Designing a minibinder against a DNA repair methyltransferase

The target is methylated-DNA--[protein]-cysteine S-methyltransferase, which repairs DNA by moving a methyl group from a damaged base onto one of its own cysteines. The site is a surface of helices and loops that mixes hydrophobic and charged side chains, and the binder is a helical protein of 82 residues.

Target sequence: MKTSPKPPAPIDPDRAWEQLVARQAGAPFFYAVLTTGVFCRPDCRSRRPLRQNVRFFATTAEAAAAGFRPCQRCKPTRPSTDLMARARAYLEAHADRTVPLAELARVTGLSPFTVQRLFKQAMGASPLQYQRALRAAGLRSALKTGSSVTDAIYNAGFNSSSRAYEGAQLGMTPARFASGGRGERIGYAAAPSPFGWMIVGATSRGICWLSLAADERQAVSSLRDEFPEAELHADTSLAGYVDAALQSVREGSDLAHSRKLDGALDLRGTVFQLRVWQALRHIPRGETRSYSQLARELGEPNATRAVARACATNRVAVLVPCHRVVGAAGSLTGYRWGVERKRQLLEAERDVG

Starting binder: MTKEELAELREELREAYKEMLRDLTRYIGRGLPYRGVALKFKAILKRLLAKIEKETGEEAQEIIEAIYDKMERANIALKAAS

Backbone model:
């Protein structure tokens, strides 16, 4: 049984308007336009309305009850990554504490199971994993300002210094892989593909590696090079992941099959890396973005080089489509698996549509 | 997380597990290629569900998320075997 949608939280219309003007996808509201009678997601590509013609709603049900109809362009009543961007923004706004899954469920109007599943599909990491990345970023920032270790731990939302150190030592799922993948058990399976040998590696939490190589030996070697301290084993039970990944490379089932794997990822990294990788997954097949375009879409217009570095650290080729990001004027400036493979992938995606 | 919130989540997990157990048992009955995969996930989920009864706080939330992950992975694996 799903929990009922909660009553609307108070919305500050001035702040909401600023977020609408910026087309901030994670903004925690929908807006309705009096002159057209429709309601939209904050990042809808329709012409921006005049401030005086806009009303804000926390949920689509409230907008519908008020007599507005859903916009056919942004389709705000369909499940979307916007709802998970709102969940992400909520976690970011409450980084000073652990947000329980039940609270995140209430904020989104979803069941705890659904919010966890959709958040992991959107981010490649669970809500708890994302919160650990937020705490680590906050601790790092506080230490840079000269705060004492004790003060930095408390300011980052940990209860005590022993809990901060204990969390790292308890073998709980970390926000980032330890050096060389120490402590991880990674199963893998490989198969030929049109772009070389494909290898998929997975932890107990999902796909953590996908690479393309010239042959099977090179494919396995690349996985071992990334995770020299991990326990690696061939695992035939991963054949379903390999088959689904191969179908995502091929024509004819690309969108449907890539969504089969959305919830199966185990992406670990800094908050910035996770945000970049999530943004990559929104680039449609057959389209590209420049590094600076992606930086602007993330709200970080000065972070072009950091975006490029985050793309270069992507461990999951194809499913996290860093090949769809190009340099100015479309130049192919680099690709972890070879610039020629990047070109071939882009050509194949354009040929499909 | 409050004790009351944790109790509600545990109850929700038990209900979701009952539903998943019915699906896994049906797949075990189909035999190959499903039986091995379904038995593996059944054992993993049973162990994790037992573990959640003993944990609180952030550890409990990690186990809850692991159970949800395993349920989703089981669904994906069984569909791929189809």

Nothing here is measured: every structure and outcome is a computed prediction.

At the start, the binder's helix 3 supplies most of the interface, with some help from helix 1. Each candidate adds one mutation to the parent sequence, meaning the best design so far, and is compared with it.

Q: With Q61L, would the binder be expected to hold the target more firmly?

A: No, less firmly. In helix 3, the binder's Gln61 rests against the target's Pro100 and hydrogen bonds to the backbone of Leu101. A leucine side chain cannot make that bond, which may explain the loss, but the candidate has no reliable pose to inspect. Gln61 stays.

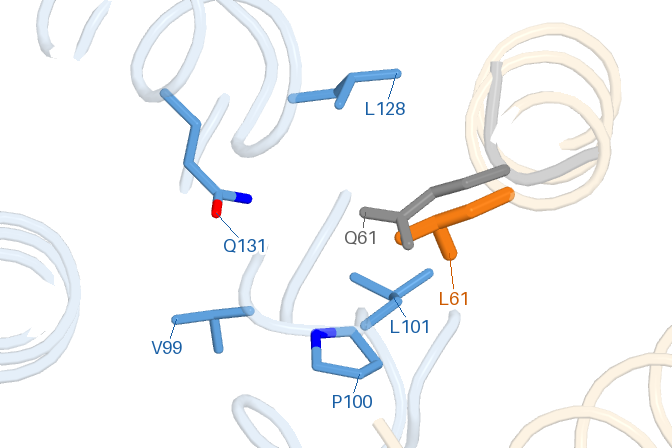
Q61L overlaid on the parent's pose, with the old side chain gray, the new one orange and target residues, including Pro100 and Leu101, blue. Each close-up shows one of several predicted models, with close polar atoms joined by dashes; the text counts only contacts that most of the models share.

Q: How does L9A look for binding?

A: Unremarkable, with predicted binding about the same. The binder's Leu9, in helix 1, touches the target's Ala102 and Pro112, whereas alanine finds no lasting partner and the pose shifts. That hydrophobic contact appears dispensable, but with nothing gained, the parent sequence stands.

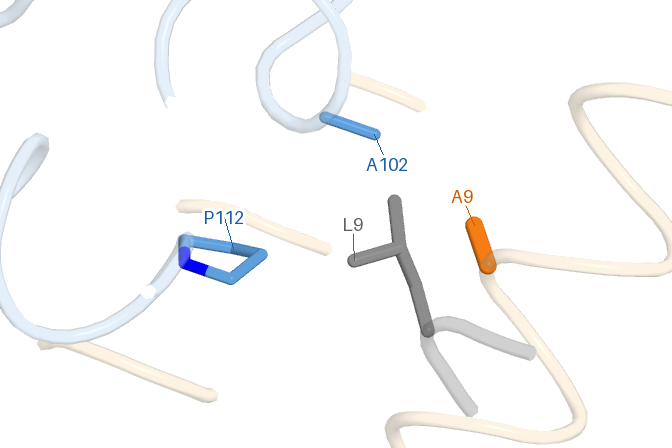
L9A beside the target's Ala102 and Pro112.

Q: Does the binder bind the target better with K79E?

A: Yes, it is predicted to bind better. Lys79, near the end of the binder's helix 3, has no stable contact, while glutamate forms a salt bridge with the target's Arg259 in a shifted pose. Reversing the charge probably suits this basic neighbor. K79E joins the parent sequence.

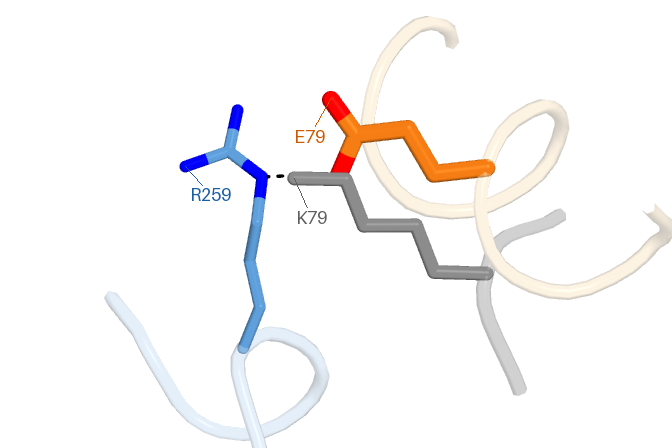
K79E with the target's Arg259.

Q: Does N75T raise binding?

A: It doesn't; it lowers computed binding. Neither asparagine nor threonine holds a contact with the target from this helix 3 position, so the contacts offer no explanation. The binder keeps Asn75.

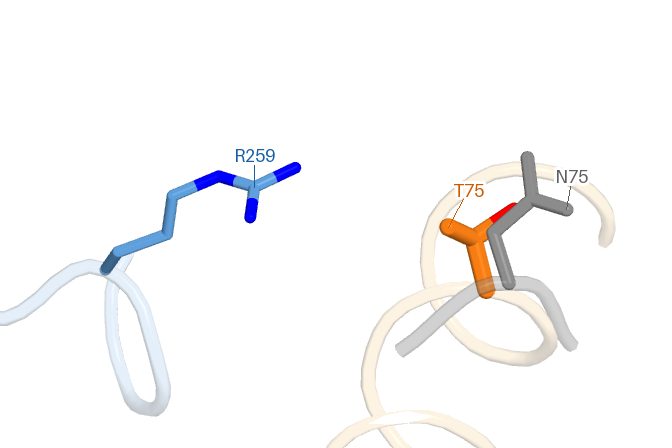
N75T with the target's Arg259.

Q: Does E79N weaken binding?

A: Yes, predicted binding falls sharply. The binder's Glu79 pairs with the target's Arg259, but the shorter, neutral asparagine only grazes it. This supports the idea that the salt bridge matters, and Glu79 is retained.

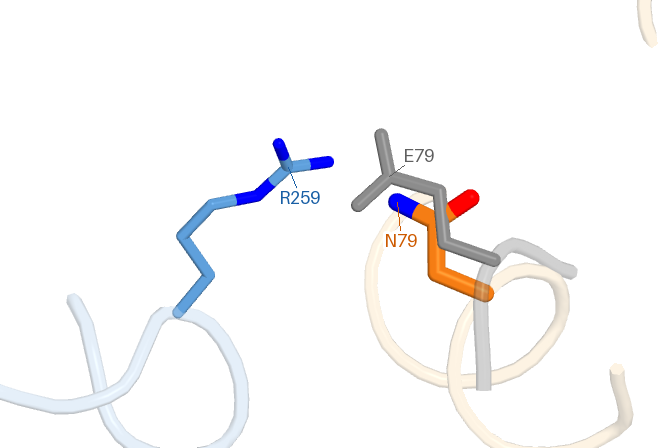
E79N with the target's Arg259.

Q: If the binder carried E58D, would it grip the target more firmly?

A: No, far less firmly in the prediction. From helix 3, the binder's Glu58 forms salt bridges with the target's Arg132 and Arg135, hydrogen bonds to Thr98 and lies against Leu128. Aspartate keeps the charge but is one carbon shorter, perhaps too short for this network, although no dependable pose emerges to confirm that. Glu58 remains.

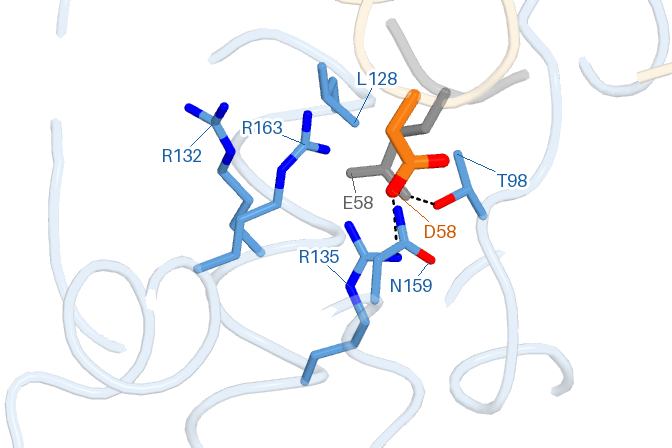
E58D among the target's Thr98, Leu128, Arg132 and Arg135.

Q: What is the outlook for binding with Q61D?

A: Very poor; modelled binding deteriorates greatly. The binder's Gln61 now hydrogen bonds to the backbone of the target's Val99 and still leans on Pro100. With aspartate, the pose is uncertain. Since leucine also loses ground, the position seems to favor glutamine's combination of reach and a neutral amide. The mutation is dropped.

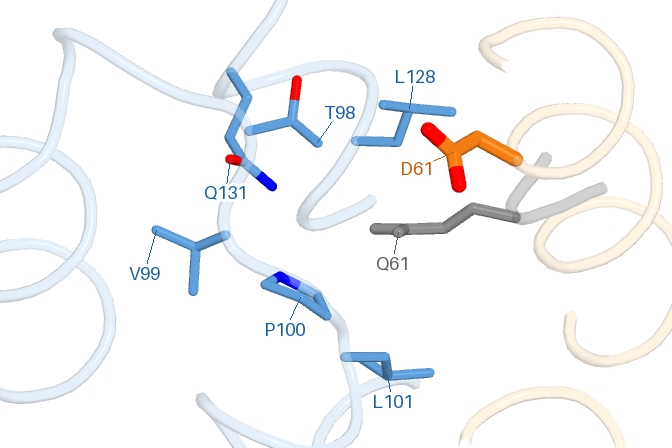
Q61D near the target's Val99, Pro100 and Leu101.

Q: Is the target bound better with E79D?

A: No, predicted binding is worse. The binder's Asp79 loses the salt bridge that glutamate makes with the target's Arg259 and finds no steady replacement. Taken with the asparagine result, this suggests that both charge and length count. Glu79 stays.

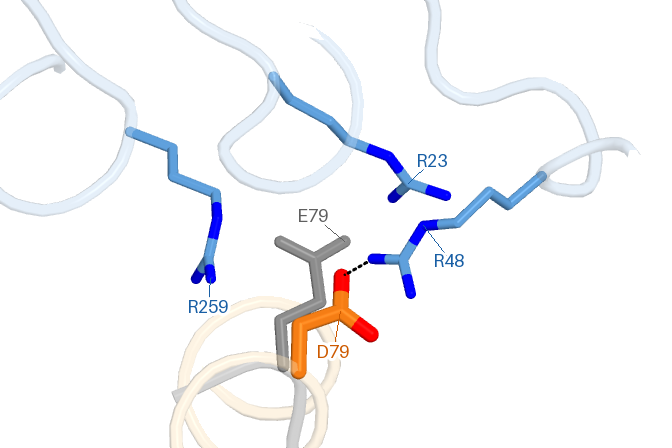
E79D, with the parent overlaid on the new pose, alongside the target's Arg23, Arg48 and Arg259.

Q: Does E72Y increase binding?

A: It does, and the predicted gain is large. The binder's Glu72, in helix 3, touches the target's Arg117 and forms a salt bridge with Arg259. Tyrosine gives up that bridge but nestles against the target's Phe113, Arg117, Gly263 and Ala264, and hydrogen bonds to the backbone of Lys260. A broad ring with a polar tip plausibly fills this space better.

The pose also moves. The binder's Tyr17 meets the target's Ser204 and its Thr56 meets Pro100, while its Glu5 parts from Arg106 and its Leu9 from Pro112. E72Y is carried forward alongside K79E.

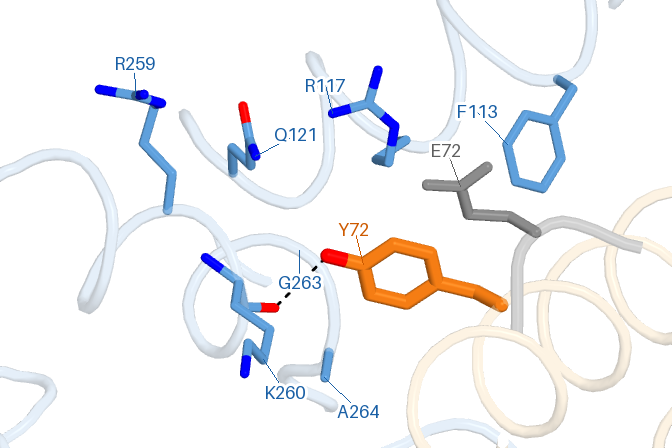
E72Y among the target's Phe113, Arg117, Arg259, Lys260, Gly263 and Ala264.

Q: Is binding weakened by D69W?

A: Yes, it is predicted to be. The binder's Asp69, in helix 3, hydrogen bonds to the target's Gln116, forms a salt bridge with Lys120 and touches Arg205. Tryptophan instead lies against Lys120, Gly263 and Ala264 as the pose shifts. The extra bulk apparently fails to repay the lost polar contacts, and Asp69 is kept.

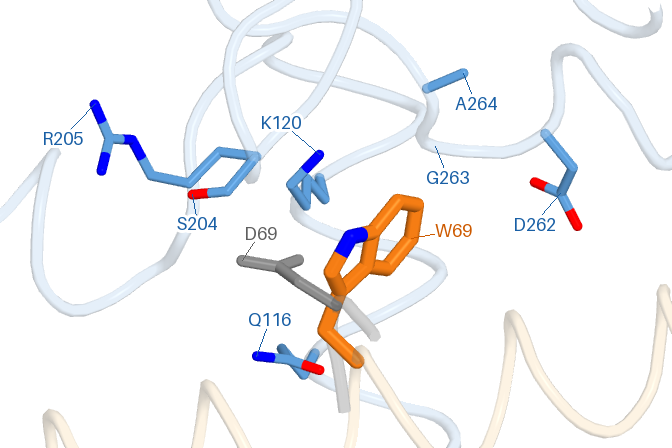
D69W with the target's Gln116, Lys120, Arg205, Gly263 and Ala264.

Q: Would a binder with R73I hold on more firmly?

A: No, its computed hold is weaker. Arg73, in the binder's helix 3, makes a salt bridge with the target's Asp235 and a hydrogen bond to Ser237. Isoleucine keeps no lasting contact, presumably because it is short and nonpolar. The parent sequence is unchanged.

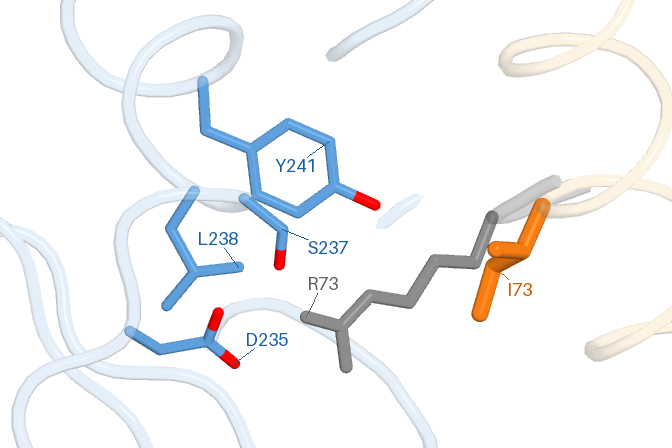
R73I with the target's Asp235, Ser237, Leu238 and Tyr241.

Q: How does binding look with N75Q?

A: Poor; predicted binding deteriorates a great deal. The binder's Asn75 now just brushes the target's Phe113, and glutamine does the same. The pose shifts, separating the binder's Tyr17 and Thr56 from the target's Ser204 and Pro100 while new hydrogen bonds form elsewhere. That rearrangement may be the cost, though the local contacts do not explain it. Asn75 stays.

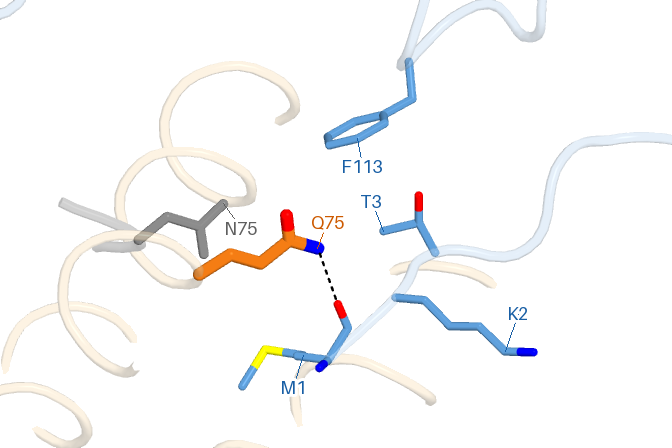
N75Q with the target's Met1, Lys2, Thr3 and Phe113.

Q: Does the binder bind better with D23N?

A: No, worse, according to the prediction. Neither Asp23, in the binder's helix 1, nor its neutral replacement consistently touches the target, so the contacts leave this loss unexplained. The mutation is not kept.

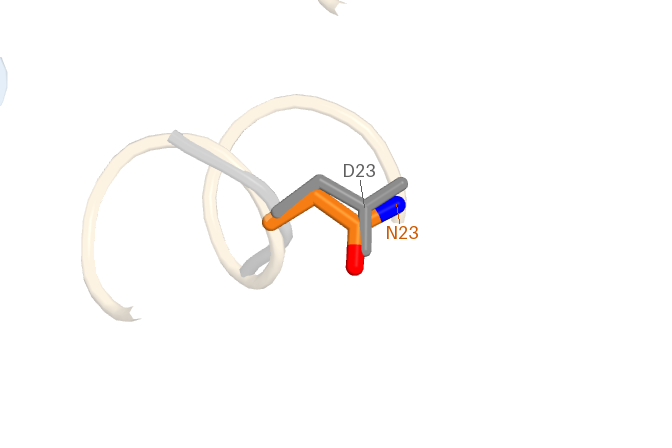
D23N, with no target residue close enough to be drawn.

Q: Does Y68F raise binding?

A: It doesn't; it lowers predicted binding steeply. The binder's Tyr68, in helix 3, sits against the target's Leu101, Pro112 and Phe113. Phenylalanine keeps Phe113 but trades the others for Gln116, and the whole binder shifts. Only a hydroxyl is removed, so that group may help seat the ring, although it shows no hydrogen bond to the target. Tyr68 remains.

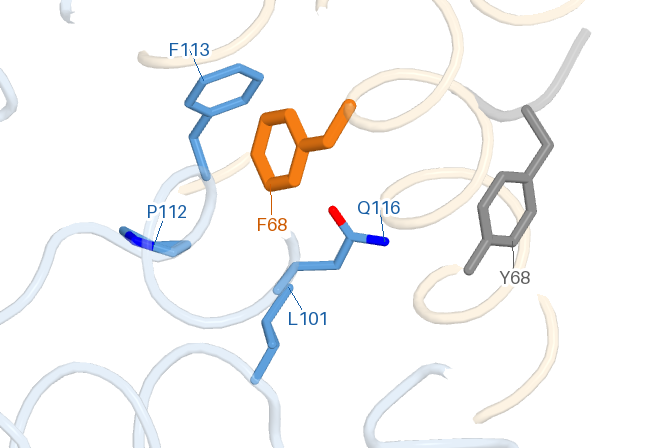
Y68F, with the parent overlaid on the new pose, beside the target's Leu101, Pro112, Phe113 and Gln116.

The best design overall carries K79E and E72Y. It is predicted to bind far better than the starting binder, and its interface is modelled with confidence.

Final binder: MTKEELAELREELREAYKEMLRDLTRYIGRGLPYRGVALKFKAILKRLLAKIEKETGEEAQEIIEAIYDKMYRANIALEAAS

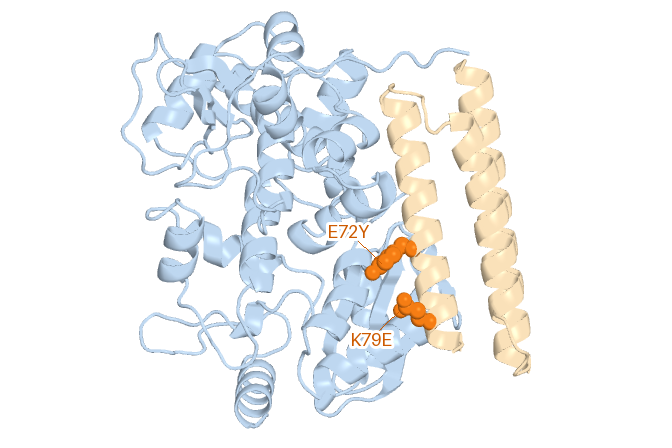
The final complex, with the target pale blue, the binder pale orange and the side chains from E72Y and K79E as orange spheres.

So what does this target want? The predictions favor a helix with aromatic side chains at the center of its binding face and polar ones around them. The binder's Tyr68 and Tyr72 both meet the target's Phe113, and at position 68 even phenylalanine is a poor substitute.

Around that center, they favor charges that complement the target's: the binder's Glu58 for Arg132 and Arg135, its Asp69 for Lys120, its Arg73 for Asp235, and its Glu79 for Arg259 or, in the final pose, Lys260. The binder's Gln61 offers an amide to the target's backbone. Its Glu62 and Glu65 also make polar contacts, though no candidate tests them.

The changes to avoid, on these predictions, are shortening the glutamates at binder positions 58 and 79, putting aspartate at 61, and swapping the polar side chains at 61, 69 or 73 for hydrophobic ones. The binder's Leu9 tolerates alanine, but its Asp23 and Asn75 fare better than the replacements tried, despite having little or no contact with the target.